# Shaping a minibinder against an ester cyclase

A tyrosine sits on a short helix near the end of the target's chain, its broad ring offering both a packing surface and a hydrogen-bonding hydroxyl. The target is an ester cyclase from the Terrabacteria group, and the binder has 73 residues. Every structure and binding effect here is computed, and none is measured.

Target sequence: MSTEENKDLVQRYIATWNSGDLEGMAEFWSPDMVHHTRMGSHGFESVLTIVSDFMRAFPDLRFTIEDILADGDRVATRMTATGTHTGSYMGKEATGNKVSCSVFGVARVQDGKLVEHWGVTDELHLMEQVGLVPEEYLAAMA

Starting binder: GMTEEELFERLFDILFNGDLDNLAAAFEESFEVLEKYLEDNPDLSEEEKKKVIREAIPLALAAKDYLFAKKYQ

Folding the sequences together gives this model.
């Protein structure tokens, strides 16, 4: 696929995510997909569980693509994730707080499917917004 | 009183011996312990207090990453 086709695939994937269609999102994934995090990697079934748990914590979760770039079989995105904390997140009961944080990712595309993903979320701000980390401690980090 | 080394041994024990579904309680306990340490050491400069906080927050985030990897293997 061309780089433009790869960008279009990722844009449609994010639009499917924003519609709340978990089954539709999973149809974009290769059965052999790998999602990389700082401490390990996760396959199709683990990612499905991770996404499901995240959508339970933030049922109105929405991604806005701020930048999208493609080269070869890779697509890079800079996104803003927004939502409302209305379900349990890492043992924190719903606060009703609105959240907004940056999400960066690189997706590798093969045969019209997402086969590999590297992602980073601005988790410190997310944790502060849901009350897991005291706000004054963010000031110390500056 | 507690030394800085003893503080971070305590924080490590609280943070890394739990699970992701109880991380909120571990964070609460950890920040309470940190806050008491700062109260018990009033002679620390503002910059020394910031240094302790700057070291504790990344430890909490590392614990989250560790517990995340365990839960979603």
């Amino acid at each position: 696929m061309s780089t433009e086709e790869n960008k279009d695939l990722v844009q449609r994937y994010i639009a499917t995510w924003n519609s709340g269609d978990l089954e539709g999102m999973a149809e974009f994934w290769s059965p052999d997909m790998v999602h990389h995090t700082r401490m390990g990697s996760h396959g199709f079934e683990s990612v499905l569980t991770i996404v499901s748990d995240f959508m339970r914590a933030f049922p109105d979760l929405r991604f806005t693509i701020e930048d999208i770039l493609a080269d070869g079989d890779r697509v890079a995105t800079r996104m803003t994730a927004t939502g409302t904390h209305t379900g349990s997140y890492m043992g924190k009961e719903a606060t009703g707080n609105k959240v907004s944080c940056s999400v960066f990712g690189v997706a590798r595309v093969q045969d019209g499917k997402l086969v590999e993903h590297w992602g980073v979320t601005d988790e410190l701000h997310l944790m502060e917004q849901v009350g897991l980390v005291p706000e004054e401690y963010l000031a110390a980090m500056a | 009183g507690m030394t800085e080394e003893e503080l971070f041994e305590r924080l490590f024990d609280i943070l890394f011996n739990g699970d992701l579904d109880n991380l909120a309680a571990a964070f609460e306990e950890s920040f309470e312990v940190l806050e008491k340490y700062l109260e018990d050491n009033p002679d620390l400069s503002e910059e020394e207090k910031k240094k302790v906080i700057r070291e504790a927050i990344p430890l909490a985030l590392a614990a989250k990453d560790y517990l995340f990897a365990k839960k979603y293997q």

That tyrosine is the target's Tyr137. The site also includes a nonpolar stretch from Leu124 to Met141, a loop bearing Met90, and the charges of Arg38, Asp53 and Glu123. Below, mutated residues always belong to the binder, and the partners they contact belong to the target. Each design is compared with the reference, the best design so far, which at first is the starting binder.

## Design 1

Q: In the binder's third helix, Asp65 forms a salt bridge with the target's Arg38, and Lys71 forms one with Asp53. Is Asp65→Val/Lys71→Arg harmful or helpful to the complex?

A: Very harmful, by prediction. The binder cannot be placed reliably, so its new contacts are unknown. Arginine keeps a positive charge while valine cannot pair with Arg38, making Val65 the likelier culprit.

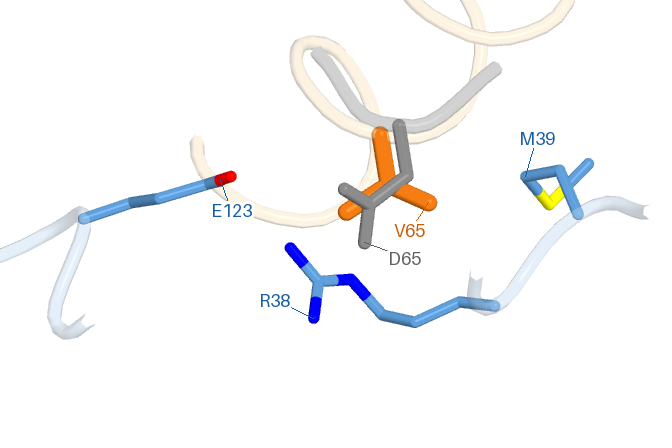
Asp65→Val by the target's Arg38, Met39 and Glu123, with the old side chain gray, the new one orange and target residues blue. Dashes in these pictures mark polar contacts in a single prediction; a bond that most other predictions lack is treated as absent in the text.

## Design 2

Q: Asn22, in a binder loop, grazes Met90, while Glu29 in the second helix has no lasting partner. How would Asn22→Thr/Glu29→Lys change engagement with the target?

A: It weakens predicted engagement. Thr22 meets Gly91, but the binder's Leu20, Pro58 and Leu61 lose packing on target methionines. Lys29 touches nothing steadily, so any effect of its charge reversal is probably indirect.

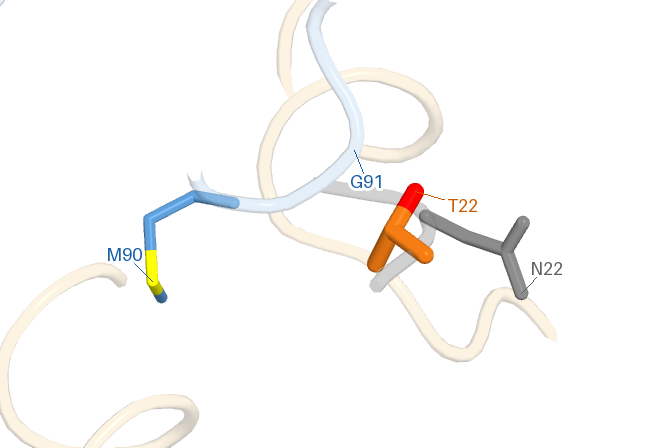
Asn22→Thr beside the target's Met90 and Gly91.

## Design 3

Q: Leu20 packs on Met90, Ala24 on Gly91 and Lys92, Phe31 on Val133, Pro134 and Tyr137, and Tyr66 on Met39. Is Leu20→Ile/Ala24→Phe/Phe31→Ile/Tyr66→His likely to harm binding?

A: Yes, the predicted harm is large. Ile20 and His66 lose their partners, and Ile31 leaves Pro134. Phe24 reaches further, to Tyr89, Met127 and Leu132, but its bulk may disturb the fit against the loop.

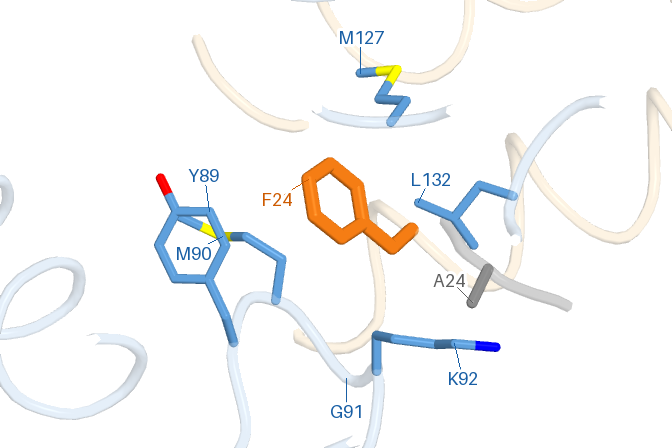
Ala24→Phe among the target's Tyr89, Met90, Gly91, Lys92, Met127 and Leu132.

## Design 4

Q: Asn22 brushes Met90, Leu34 rests on Tyr137, and Tyr66 on Met39. Ile57, in the third helix, lies against Leu124, Tyr137 and Met141. Is Asn22→Met/Leu34→Tyr/Ile57→Gly/Tyr66→Lys harmful or helpful?

A: Very harmful in the model. Met22 only skims the Met90 loop, Tyr34 and Lys66 have no steady partners, and Gly57 hardly reaches Met141. Glycine plausibly leaves a nonpolar hollow and loosens the helix, though the other mutations may contribute.

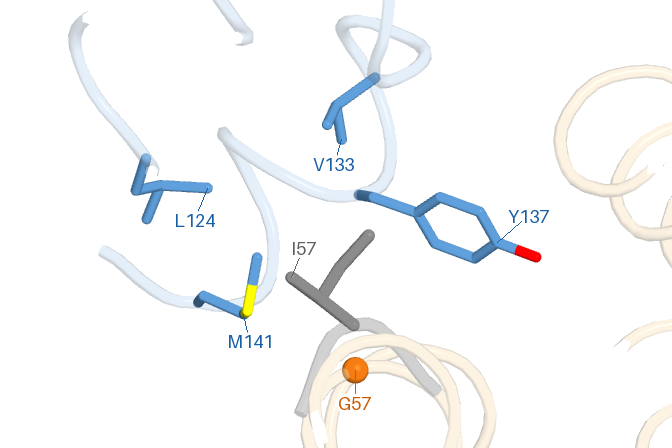
Ile57→Gly facing the target's Leu124, Val133, Tyr137 and Met141.

## Design 5

Q: Asn22 lightly touches Met90, and Leu61, in the third helix, packs on Leu124 and Met127. How would Asn22→Thr/Leu61→Met change engagement?

A: It strengthens predicted engagement, and both mutations enter the reference. Met61 keeps the old partners and adds Glu123, while the binder's Asp21 gains a backbone hydrogen bond with Gly91. Methionine's flexible reach may suit this surface. Thr22 also appears in the weaker design 2, which points toward Met61 without isolating it.

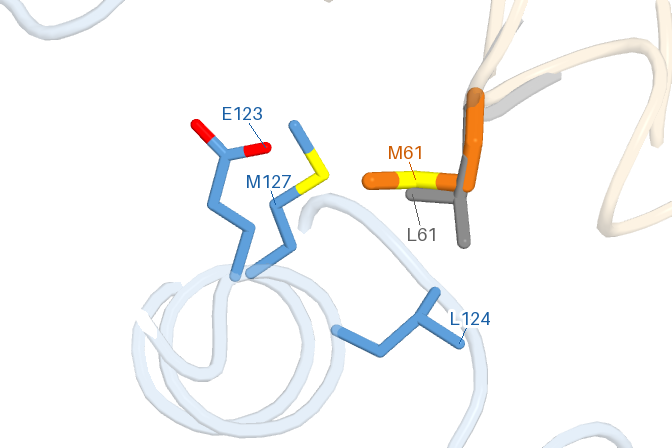
Leu61→Met against the target's Glu123, Leu124 and Met127.

## Design 6

Q: Ala24, in the second helix, bonds backbone to backbone with Met90. Lys64, in the third, packs on Met90 and Met127 and pairs with Glu123. Is Ala24→Ile/Lys64→Gln likely to harm binding?

A: Yes, severe harm is predicted, and no dependable arrangement of the complex emerges. Branched isoleucine may crowd the loop, and neutral glutamine cannot form the salt bridge. Either could be responsible.

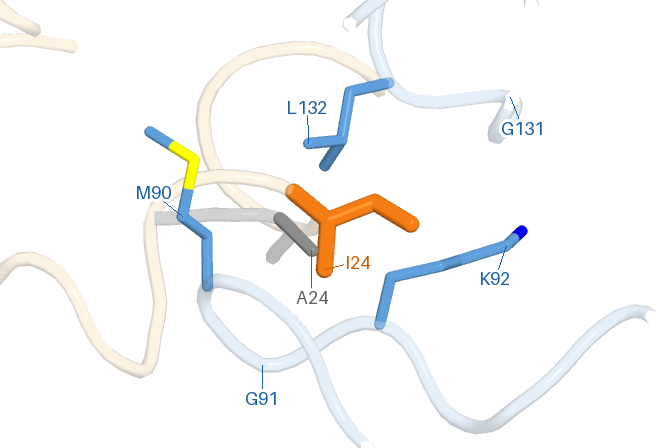
Ala24→Ile near the target's Met90, Gly91, Lys92 and Leu132.

## Design 7

Q: Ala24 lies against Gly91 and Lys92, and nearby Phe27 covers Met127, Leu132 and Val133. Is Ala24→Leu/Phe27→Met harmful or helpful?

A: Very harmful, as computed. Leu24 keeps the backbone bond and reaches Leu132, but Met27 retains only Val133, which the binder's Phe31 loses. Every larger residue tried at 24 accompanies a steep drop, suggesting limited room, although none is tested alone.

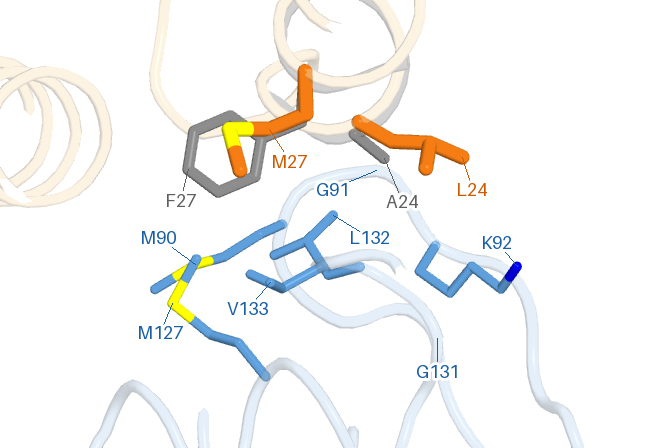
Ala24→Leu/Phe27→Met by the target's Met90, Lys92, Met127, Leu132 and Val133.

## Design 8

Q: Leu34 packs on Tyr137. Near the binder's end, Tyr72 lies on Thr49, Ile50 and Asp53 and hydrogen-bonds to that aspartate. How would Leu34→Ile/Tyr72→His change engagement?

A: It weakens modelled engagement. Ile34 still meets Tyr137, and His72 keeps Thr49 and Ile50 but loses Asp53. The smaller ring may cover this target helix less well.

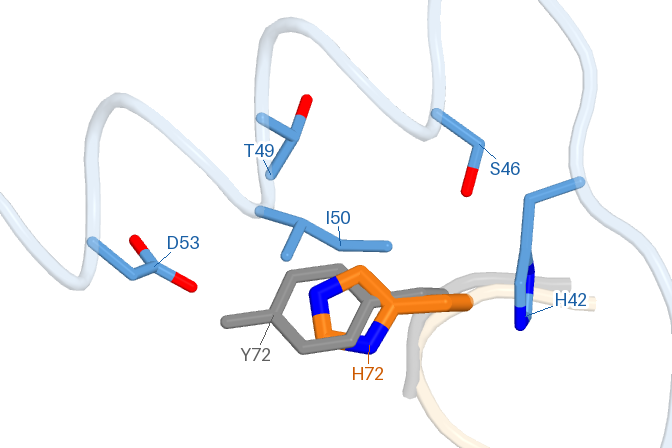
Tyr72→His beside the target's His42, Ser46, Thr49, Ile50 and Asp53.

## Design 9

Q: Asp21, in the binder loop, shares a backbone hydrogen bond with Gly91, and Ala69, in the third helix, just brushes Met39. Is Asp21→Leu/Ala69→Ile likely to harm binding?

A: Yes, the predicted loss is large. Ile69 packs on Met39, but Leu21 loses Gly91 and the binder's Tyr72 loses its backbone bond to His42. Leucine may reshape the loop, or isoleucine may nudge the helix aside.

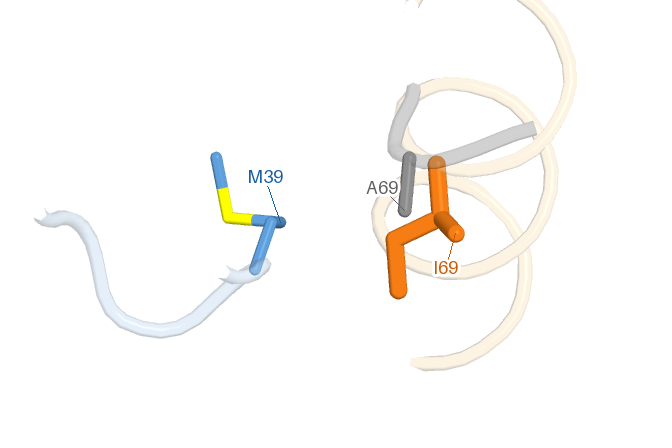
Ala69→Ile next to the target's Met39.

## Design 10

Q: Met61 spans Glu123, Leu124 and Met127, and Lys71 pairs with Asp53. Is Met61→Val/Lys71→Asn harmful or helpful?

A: Harmful, by prediction. Val61 only skims Leu124 and Met127, and Asn71 has no lasting partner. Both side chains seem too short for their jobs, and asparagine also lacks the charge.

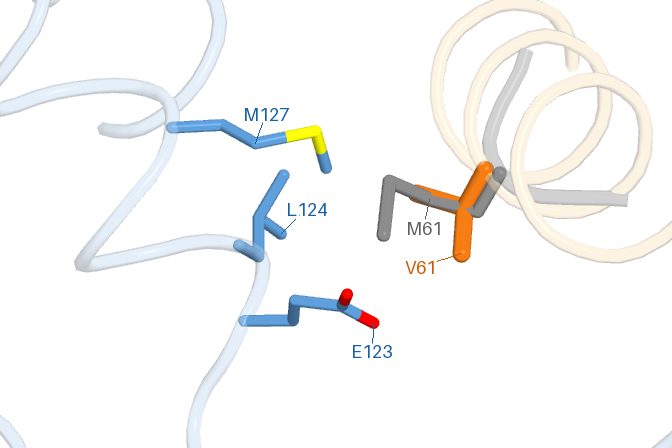
Met61→Val opposite the target's Glu123, Leu124 and Met127.

## Design 11

Q: Leu20 rests on Met90, and Tyr72 on Thr49, Ile50 and Asp53. How would Leu20→Asp/Tyr72→His change engagement?

A: It greatly weakens predicted engagement. His72 keeps a hydrogen bond to Asp53 this time. Asp20 leaves Met90, however, and the binder's Asp21 and Leu23 lose their backbone bonds to the target loop. Leucine probably helps seat that loop, although His72 may share the blame.

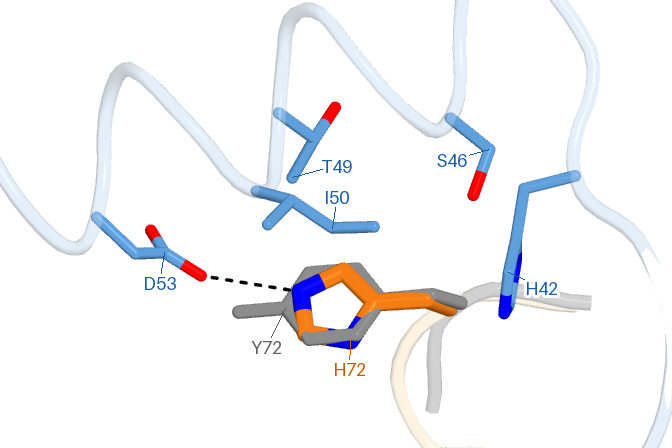
Tyr72→His near the target's His42, Ser46, Thr49, Ile50 and Asp53.

## Design 12

Q: Lys64 forms a salt bridge with Glu123, and Lys71 with Asp53. Is Lys64→Gln/Lys71→Glu likely to harm binding?

A: Yes, the computed harm is severe, and the binder's position becomes too uncertain to read contacts. Neither new residue can pair with an acid by charge, and Glu71 would be expected to repel Asp53.

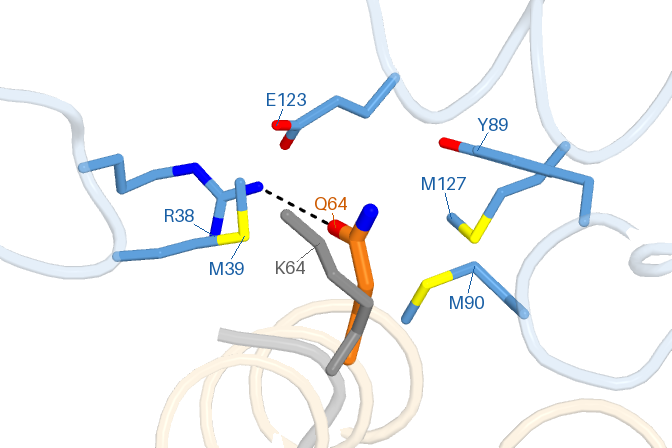
Lys64→Gln among the target's Arg38, Met39, Met90, Glu123 and Met127.

## Design 13

Q: Along the second helix, Phe27 covers Met127, Leu132 and Val133, Phe31 covers Val133, Pro134 and Tyr137, and Glu35 grazes Tyr137. The terminal Gln73 has no steady partner in the reference. Is Phe27→Leu/Phe31→Trp/Glu35→Asp/Gln73→Asn harmful or helpful?

A: Helpful, by prediction, and all four mutations join the reference. Trp31 keeps the packing and adds hydrogen bonds to Tyr137 and the backbone of Leu132, the latter presumably through the ring NH that phenylalanine lacks. Asp35 bonds to Tyr137 and Asn73 to His42, while Leu27 touches only Leu132. The new polar contacts may outweigh the lost packing, but no single mutation can take the credit.

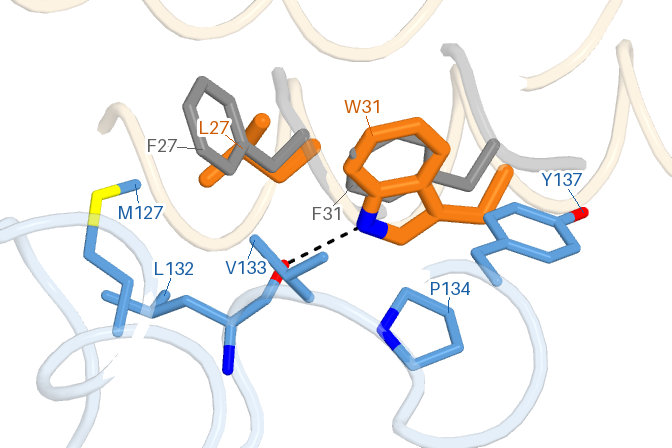
Phe27→Leu/Phe31→Trp against the target's Met127, Leu132, Val133, Pro134 and Tyr137.

## Design 14

Q: Trp31 bonds to Leu132 and Tyr137, Ala60 has no regular contact, Asp65 pairs with Arg38, and Lys71 with Asp53. How would Trp31→Phe/Ala60→Val/Asp65→Ala/Lys71→Leu change engagement?

A: It weakens predicted engagement. Phe31 packs as before without the hydrogen bonds, Val60 scarcely reaches Met127, and Ala65 and Leu71 lose the salt bridges. Nonpolar contact alone apparently cannot replace these polar interactions.

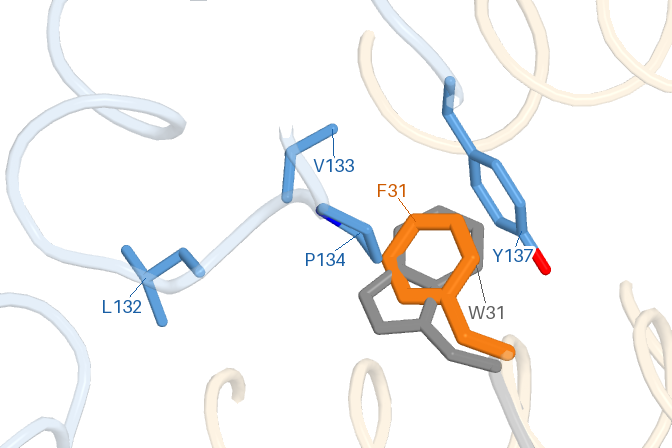
Trp31→Phe by the target's Leu132, Val133, Pro134 and Tyr137.

## Design 15

Q: Leu23 packs on Met90 and Arg54 on Met141, while Asp65 pairs with Arg38 and Tyr72 bonds to Ser46 and Asp53. Is Leu23→Met/Arg54→Val/Asp65→Glu/Tyr72→Met likely to harm binding?

A: Yes, harm is predicted. Met23 and Val54 preserve their contacts. Glu65 touches Arg38 without a salt bridge, Met72 loses the hydrogen bonds and Ile50, and the binder's Asn73 releases His42. The cost probably lies toward this end of the binder.

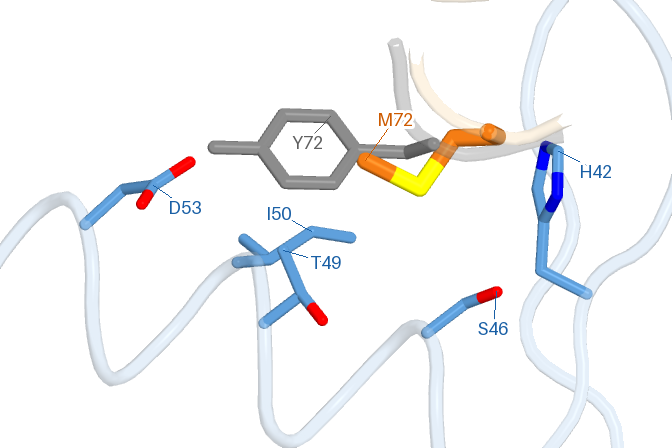
Tyr72→Met beside the target's His42, Ser46, Thr49, Ile50 and Asp53.

## Design 16

Q: Gly1, at the binder's tip, has no steady partner, and Phe68, in the third helix, packs on Ile50. Is Gly1→Ser/Phe68→Trp harmful or helpful?

A: Neither; the prediction is roughly neutral, and the reference stands. Ser1 stays free. Trp68 adds Met39 while the binder's Met61 loses Glu123, so the larger ring seems to fit without a net gain.

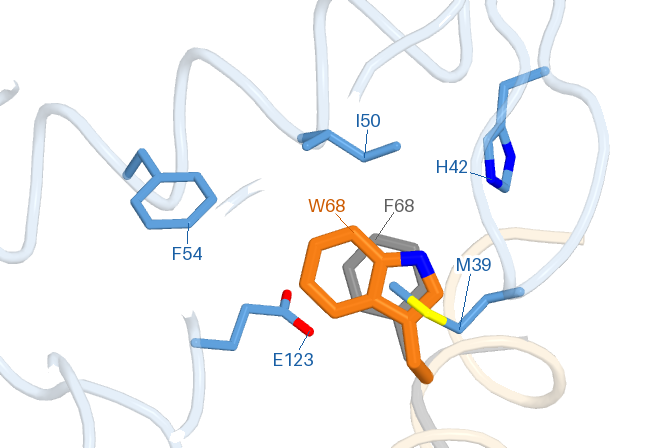
Phe68→Trp near the target's Met39, His42, Ile50 and Phe54.

## Design 17

Q: Leu27 touches Leu132, Asp35 bonds to Tyr137, Ile53 packs on Tyr137 and Ala140, and Asp65 pairs with Arg38. How would Leu27→Phe/Asp35→Phe/Ile53→Leu/Asp65→Glu change engagement?

A: It sharply weakens modelled engagement. Phe27 regains Met127 and Leu53 keeps its partners. Phe35 moves onto Pro134, and both it and the binder's Trp31 lack the earlier hydrogen bonds to Tyr137. Glu65 again misses the salt bridge, suggesting that length matters there as well as charge.

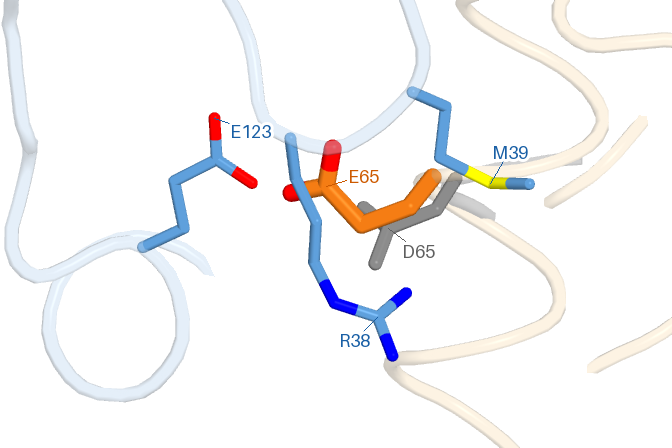
Asp65→Glu by the target's Arg38, Met39 and Glu123.

## Design 18

Q: Phe68 rests on Ile50, and Ala69 lightly touches Met39. Is Phe68→Trp/Ala69→Asn likely to harm binding?

A: No, it is predicted to be about neutral, and neither mutation is kept. Trp68 adds Met39, Phe54 and a hydrogen bond to His42, and Asn69 bonds to the backbone of Met39. The binder's Met61 again loses Glu123, but the contacts do not clearly explain the lack of gain.

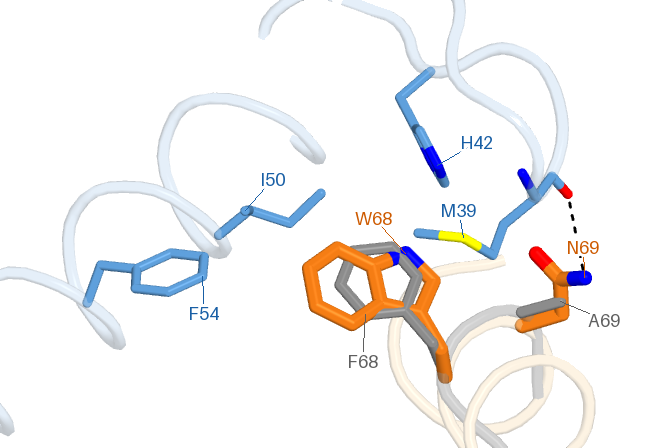
Phe68→Trp/Ala69→Asn among the target's Met39, His42, Ile50 and Phe54.

## Design 19

Q: Lys64 packs on Met90 and pairs with Glu123, though it lies near the like charge of Arg38. Lys71 pairs with Asp53. Is Lys64→Phe/Lys71→Leu harmful or helpful?

A: Harmful in the model. Phe64 packs on Met39, Met90, Glu123 and Met127, and Leu71 on Met90. Both salt bridges vanish, and the binder's Trp31 and Ile57 lose contacts with Tyr137. The added packing apparently fails to repay those losses.

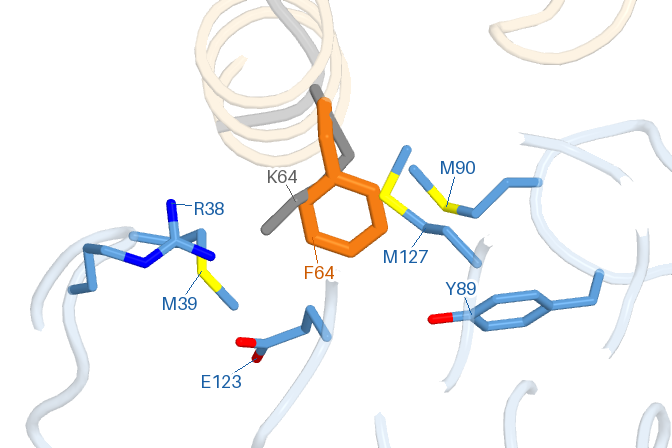
Lys64→Phe among the target's Arg38, Met39, Met90, Glu123 and Met127.

## The resulting binder

Design 13 is the best overall, carrying Asn22→Thr/Phe27→Leu/Phe31→Trp/Glu35→Asp/Leu61→Met/Gln73→Asn. It is predicted to bind far better than the starting binder, and its interface is modelled with confidence.

Final binder: GMTEEELFERLFDILFNGDLDTLAAALEESWEVLDKYLEDNPDLSEEEKKKVIREAIPLAMAAKDYLFAKKYN

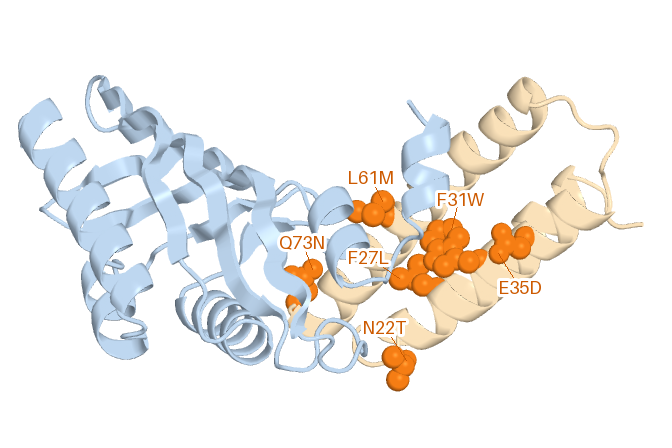
The whole final complex, with the target pale blue, the binder pale orange and side chains that differ from the start as orange spheres.

## What this target wants

These preferences are inferred from mutations made in groups. Around the target's Tyr137, the predictions favor packing combined with hydrogen bonds, supplied by the binder's Trp31 and Asp35. They favor substantial nonpolar side chains along the rest of that stretch, such as the binder's Leu27, Leu34, Ile53, Ile57 and Met61. Against the target's Met90 loop, they favor leucine at binder position 20, a small alanine at 24 and intact backbone hydrogen bonds.

Toward the binder's end, the predictions favor matched charges: Lys64 for the target's Glu123, Asp65 for Arg38 and Lys71 for Asp53. Tyrosine is preferred at binder position 72, while 68 tolerates either phenylalanine or tryptophan. The models argue against enlarging 24, shrinking 57 or 61, lengthening the acid at 65, and trading salt bridges for nonpolar contact.